Q: What chemical problem does this site pose?

A: On acyl carrier protein 3 from Ralstonia nicotianae, hydrophobic side chains lie among acidic groups and a pair of arginines. A binder must cover the greasy surface without leaving nearby charges stranded. All structures and binding effects here are computed, not measured.

Q: These are the sequences, with the antibody Fv numbered sequentially along each chain.

Target: MSNPTVLDQIRHIIAQALDKPVETIHAEQSFRRDLGADSLDSVEIVMAIEDQFAVEFDEDSTAAVDTVQDLVTYIEAALASRGAQTA

Starting Fv: VH: QVQLVQSGGGLVQPGGSLRVSCAASGFTFTNYEMDWVRQAPGKGFEWVGRSNNFIKNFTTEYAASVRGRFTISRHTSEDLLYLELNTVKTEDTAVYFCARLGYTNETPFITTYYLDIWGQGTMVTVSS VL: DIQMTQSPSSVSASVGDRVIITCRASQGIDDELAWYQQKPGRAPRLLIYDASKLQSGVPSRFSGRGSGTEFTLTINSLQPEDFATYYCQQTDESYATFGGGTKVEIK

A model of the two together, with the target as the first chain:
């Protein structure tokens, strides 16, 4: 596969931050309830995503995210918006 | 400034219908989950339901006591939250509050369900 | 559902007193607890979230402690504006469950 999906890239970031096998990270999982992420984990994940995707989270945008899929949806929307601006 | 301003309410007969409105200002309305909570006269609080944020496409959740009778919706371009009470019963008599789920940037993605901003409340009285 | 038990149901106190209010959860909720103040005819005001974190604009005489199933709200040196009813809420599950309230009255 020549280009990993946003989901695949996010799953790898999460797996590394939480020290879990990537195959155990699924879209429907909540960061707190299912993945057991704490505040240090979540900050690490945010920083890695901002670096990987060249996006910037603000207070309101992180309020919108509970699950892995929520994060994927947010990032996909941000990337689509940036692509439209450069076209 | 962040605030929630409510309107609507009043007297309704059992089996009737009524709408309560909540106007948001000072924050990005569509990013926040929004709750309805009620307080019967002289009593404590009961959660009524939630409108989820734009990522979940504003899907809704309801307490069992109101499921199938109440509807939560938004007018997102006007920053309005609605609660429609249908097939009302006398036990629905309460002050209805809209409230915003809180967030702190110290713990991104760590979902918690505290209510940091409350509307002033709207009295709904169900009486024959 | 997680049930919240709050005690006492009321307390009579004087200005300057230290008031302690207790909240118990029917199961472990880590630090997922909020405290609210409500005056008659008014909306509640958030005081404490995550068991011990003070909401912006809340006086430092309010403090919260606890984790797991047992939590306390302390009002250090009660002021005239603190006569109100106080509620705890579990914030662990998406459905909100509130304690029955503690009315703080003038002695």
């Amino acid at each position: 596969m020549s280009n990993p999906t946003v989901l695949d890239q996010i799953r790898h970031i999460i797996a590394q931050a939480l020290d879990k096998p990537v195959e155990t990270i699924h879209a429907e999982q909540s960061f707190r309830r299912d993945l057991g992420a704490d505040s240090l984990d979540s900050v690490e994940i945010v920083m890695a995503i901002e670096d990987q995707f060249a996006v910037e989270f603000d207070e309101d945008s992180t309020a919108a995210v509970d699950t892995v899929q929520d994060l994927v949806t947010y990032i996909e929307a941000a990337l689509a918006s940036r692509g439209a601006q450069t076209a | 400034q962040v605030q929630l301003v409510q309107s609507g309410g009043g007297l309704v007969q059992p089996g009737g219908s009524l709408r309560v409105s909540c106007a948001a200002s000072g924050f990005t309305f569509t990013n926040y989950e929004m709750d309805w909570v009620r307080q019967a006269p002289g009593k404590g609080f009961e959660w009524v339901g939630r409108s989820n944020n734009f990522i979940k496409n504003f899907t809704t959740e309801y307490a069992a006591s109101v499921r199938g009778r109440f509807t939560i919706s938004r007018h997102t371009s006007e920053d309005l939250l609605y609660l429609e009470l249908n097939t009302v019963k006398t036990e629905d008599t309460a002050v209805y509050f809209c409230a915003r789920l809180g967030y702190t940037n110290e713990t991104p993605f760590i979902t918690t369900y505290y209510l940091d901003i409350w509307g002033q409340g709207t009295m709904v009285t169900v009486s024959s | 559902d997680i049930q919240m038990t709050q005690s006492p149901s009321s307390v009579s106190a004087s200005v300057g007193d230290r008031v302690i209010i207790t909240c118990r959860a029917s199961q472990g909720i880590d630090d997922e607890l909020a405290w609210y103040q409500q005056k008659p005819g008014r909306a509640p005001r958030l005081l404490i979230y995550d068991a011990s974190k003070l909401q912006s604009g809340v006086p430092s005489r309010f403090s919260g402690r606890g984790s797991g199933t047992e939590f306390t709200l302390t009002i250090n040196s009660l002021q005239p504006e603190d006569f109100a009813t106080y509620y705890c809420q579990q914030t662990d599950e998406s459905y909100a469950t509130f304690g029955g309230g503690t009315k703080v009255e003038i002695k």

What does the first trial, VH N105P, do?

A: It scores level with the starting design, which remains the incumbent. This CDR-H3 asparagine has no lasting target contact, and proline only grazes target E59.

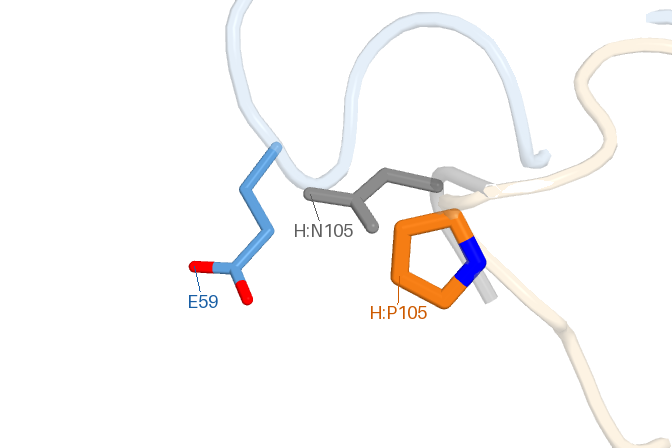
VH N105P near target E59, with the old side chain gray, the new one orange and target residues blue. Only one of the repeated predictions is pictured each time, with dashes for its possible hydrogen bonds; the text follows the consensus of the predictions, so the two can differ.

Q: What about VH N53D with T111Y?

A: The pair is predicted to impair binding. VH N53 lies at the edge of target A63 and A64, while VH T111 hydrogen-bonds to target D66 and the R32 backbone. Added charge or bulk could interfere, but no reliable pose emerges to say which.

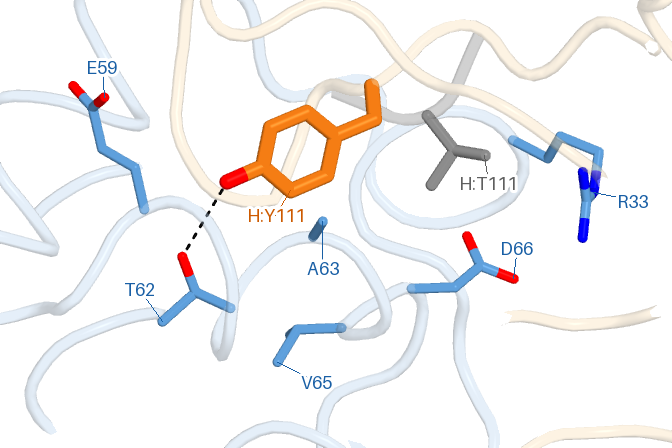
VH T111Y with target R33, E59, T62, A63, V65 and D66.

Q: And VH N53L with F109S?

A: This scores far below the incumbent. VH F109 sits in a pocket of target F31, I45, V46, F57, T62, V65 and L71, which small, polar serine would fill poorly. The variant's placement is uncertain, and the leucine may also contribute.

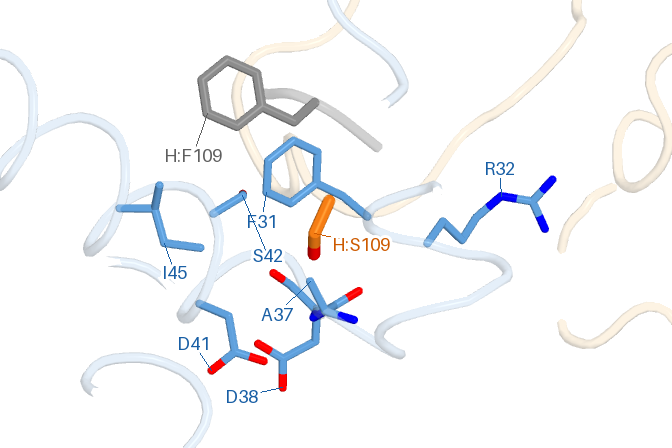
VH F109S, overlaid on the earlier pose, with target F31, R32, I45 and neighbors.

Q: How does VH F109N fare alone?

A: It is predicted to weaken binding greatly, leaving no dependable pose. The likely reason is that an amide gives up hydrogen bonds to water and finds few replacements in that largely hydrophobic pocket.

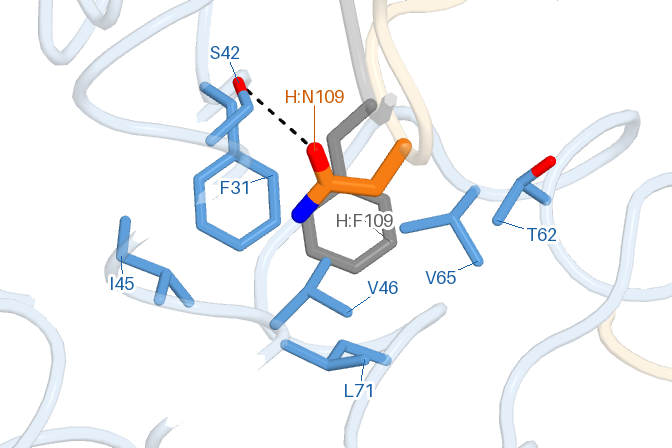
VH F109N among target F31, I45, V46 and L71.

Q: What happens with VH Y113N?

A: The score is essentially unchanged. Tyrosine only brushes target R33, and asparagine makes no persistent contact. Elsewhere, a new salt bridge from VL D31 to target R32 may offset packing lost by VH I110.

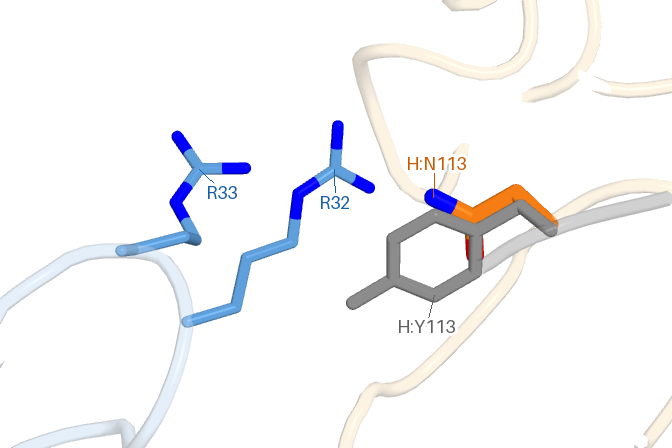
VH Y113N near target R32 and R33.

Q: What of VH N31Y, Y103L, F109Y and I110A together?

A: The set is strongly disfavored by the calculation. It replaces side chains that hydrogen-bond to target D60 and T62, adds a hydroxyl to the pocket residue, and trims the isoleucine touching target R32, A37 and S42. With the pose unresolved, no single change can be blamed.

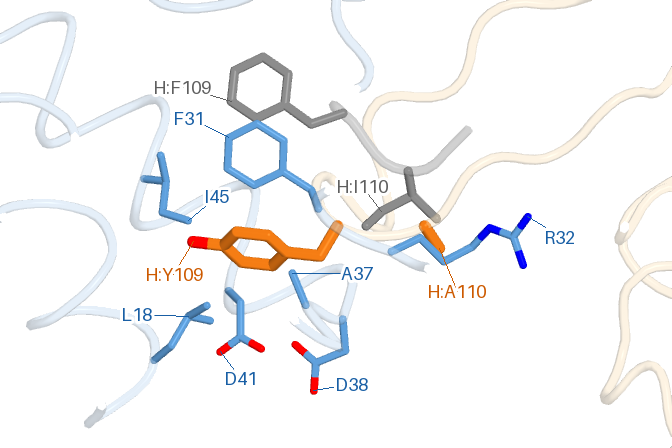
VH F109Y and I110A, overlaid on the earlier pose, with target F31, R32, A37 and I45.

Q: And VH I110N?

A: It is expected neither to help nor to hurt. Asparagine gives up target A37 and S42 but hydrogen-bonds to R32, suggesting that this position at the pocket's rim tolerates polarity. The starting design remains the incumbent.

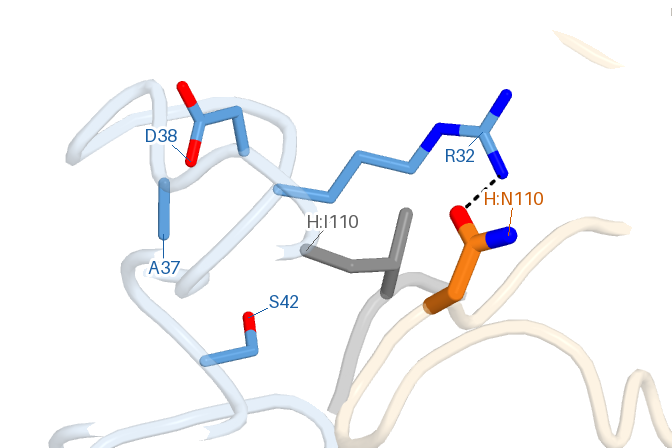
VH I110N with target R32, A37, D38 and S42.

Q: What does VH I55N with P108F do?

A: It is expected to hurt. VH I55 rests against target D70, T73 and Y74. VH P108 meets target V43 and V46, and its backbone hydrogen-bonds to S42. Lost hydrophobic contact or a disturbed loop could be responsible, but the model cannot place the variant reliably.

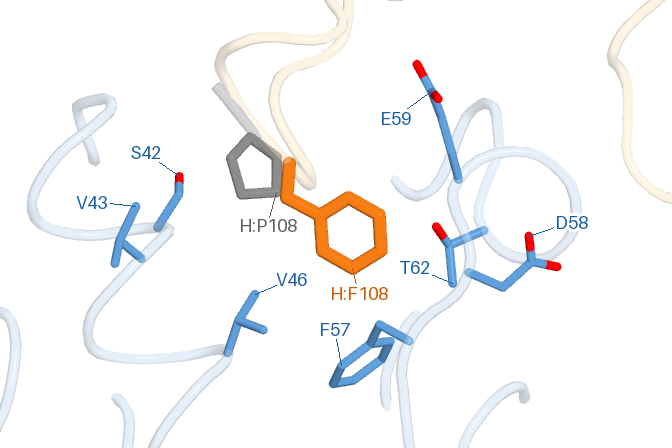
VH P108F near target S42, V43 and V46.

Q: How about VH E106Y, F109L and I110L with VL D92Y?

A: This scores far above the incumbent and replaces it. VH E106 hardly reaches the target, whereas tyrosine lies against target E59 and A63 and hydrogen-bonds to T62. VH L109 keeps target F31, I45, V46 and L71, and VH L110 extends the rim contacts to F31 and D38. VL Y92 trades a salt bridge with target R32 for packing against R33, with backbone hydrogen bonds to both.

The binder also shifts, losing hydrogen bonds from VH T28 and N31 to target D60. Swapping an acid for a ring near an acidic surface plausibly helps, but the credit belongs to the whole set.

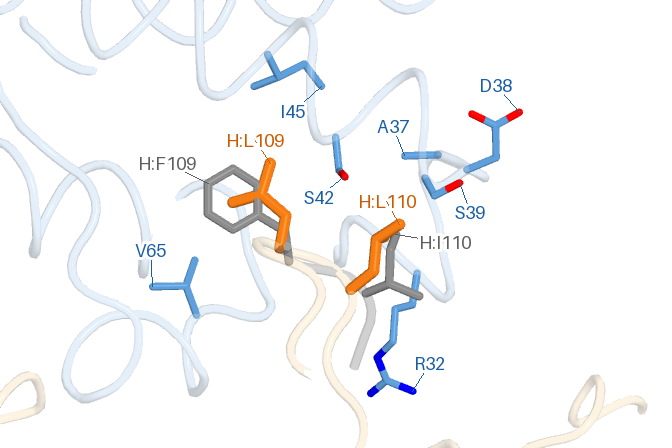
VH F109L and I110L with target R32, A37, D38, S42 and I45.

Q: What does VH N31I do on that background?

A: It is predicted to improve binding and is carried forward. In the shifted pose, asparagine only skims target D60, while isoleucine settles against it. With the hydrogen bond already gone, a nonpolar side chain probably adds contact at little cost.

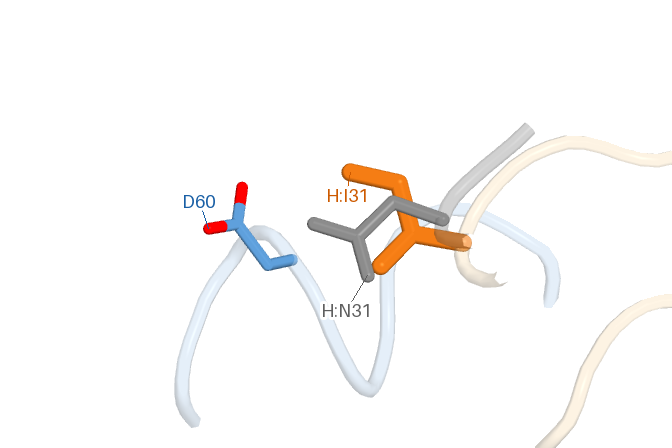
VH N31I beside target D60.

Q: And VH I55L with VL Y92K?

A: The pair scores below the incumbent. The pose moves, and leucine keeps target Y74 but leaves S61 for A64, V65 and D70. Lysine loses the packing against target R33 and the backbone bond to R32, and brings positive charge near both arginines. Either change could matter.

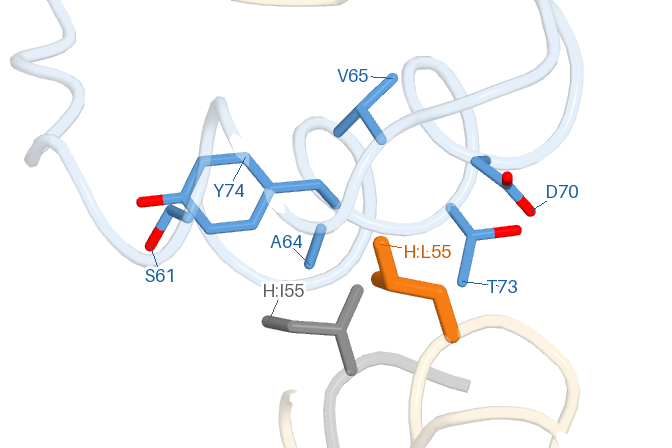
VH I55L with target S61, A64, V65, D70 and Y74.

Q: What if VH I55L comes with N105P?

A: That is disfavored by the calculation. Proline now contacts target E59, but leucine again leaves target S61 as the binder shifts, and VH Y103 loses its hydrogen bond to target E59.

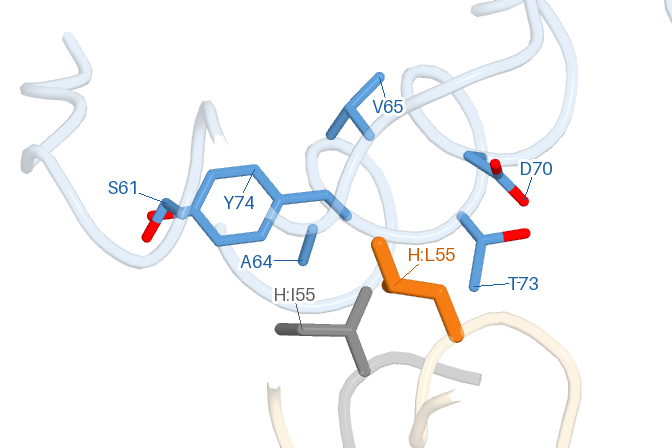
VH I55L with target S61, A64, D70, T73 and Y74.

Q: And VH I55L by itself?

A: It is predicted to impair binding severely. Leucine reaches more target residues than isoleucine, yet all its trials lose the same contacts: VH I55 and F54 with target S61, VH E33 with target A64, and VH Y103's bond to target E59. Isoleucine's branching near the backbone may keep those neighbors in register. The contacts do not explain why the paired changes fare less badly.

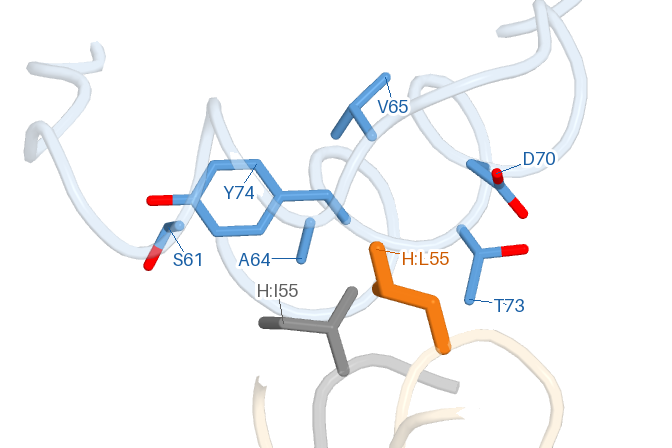
VH I55L among target S61, A64, V65 and Y74.

Q: What about VH Y113F with VL Y92W?

A: The pair is predicted to strengthen binding and becomes the incumbent. VH Y113 by now lies against target A63 and A64, and phenylalanine keeps that packing while dropping hydrogen bonds to their backbone. Tryptophan retains tyrosine's contacts with target R32 and R33, and its broader ring may cover R33 better. The contacts alone do not explain the gain, and neither change is isolated.

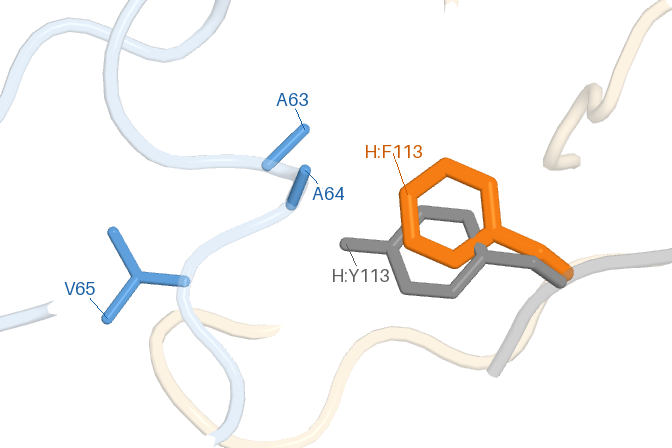
VH Y113F with target A63, A64 and V65.

Q: And VH Y103I and L110M with VL E32Q and E93W?

A: These are expected to hurt badly. VH I103 cannot keep the hydrogen bond to target E59, and VH M110 loses target F31 while gaining S39. The VL changes preserve packing but remove salt bridges to target R32 and R33. Lost charge pairing is a plausible cause, though inseparable from the rest.

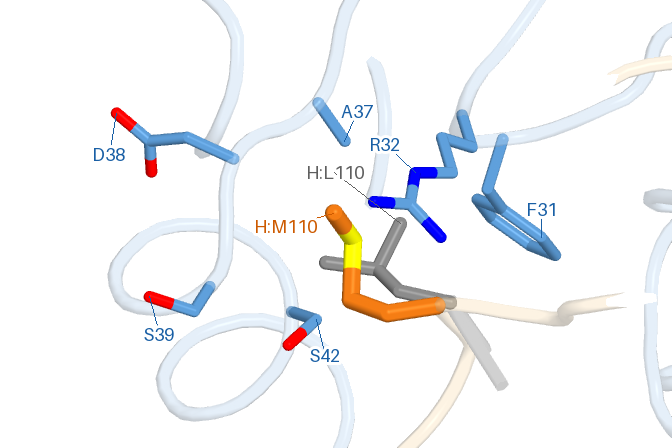
VH L110M with target F31, R32, A37, D38, S39 and S42.

Q: Which design is best overall?

A: The one carrying VH N31I, E106Y, F109L, I110L and Y113F with VL D92W. It scores far above the start, with a confidently modelled interface.

Final Fv: VH: QVQLVQSGGGLVQPGGSLRVSCAASGFTFTIYEMDWVRQAPGKGFEWVGRSNNFIKNFTTEYAASVRGRFTISRHTSEDLLYLELNTVKTEDTAVYFCARLGYTNYTPLLTTFYLDIWGQGTMVTVSS VL: DIQMTQSPSSVSASVGDRVIITCRASQGIDDELAWYQQKPGRAPRLLIYDASKLQSGVPSRFSGRGSGTEFTLTINSLQPEDFATYYCQQTWESYATFGGGTKVEIK

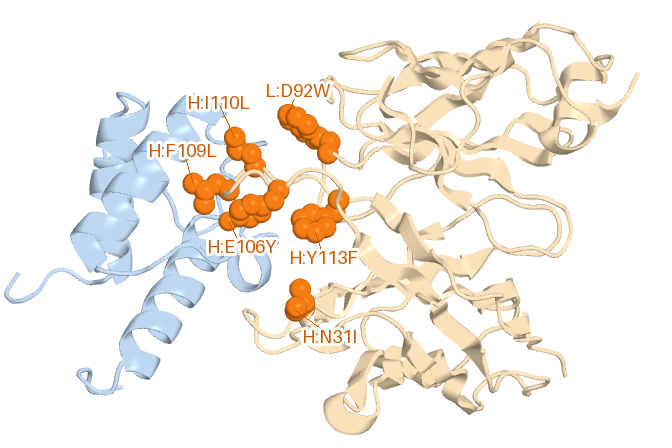
The final complex, with the target pale blue, the binder pale orange and changed side chains as orange spheres.

Q: What does this target want from a binder?

A: The predictions favor a hydrophobic side chain at VH 109, in the pocket around target F31, I45, V46 and L71, flanked by proline at VH 108 and leucine at the more tolerant VH 110. They favor isoleucine at VH 31 against target D60 and at VH 55 against target S61 and Y74.

The best-scoring design also uses tyrosines at VH 103 and 106 to hydrogen-bond with target E59 and T62, and rings at VH 113 and VL 92 to cover target A63, A64 and R33. Its charges pair up: VH K56 with target D70, and VL E32 and E93 with target R32 and R33.

The clearest things to avoid are a small polar residue at VH 109 and leucine at VH 55. Removing the VL salt bridges also looks risky, though that evidence comes only from combined changes.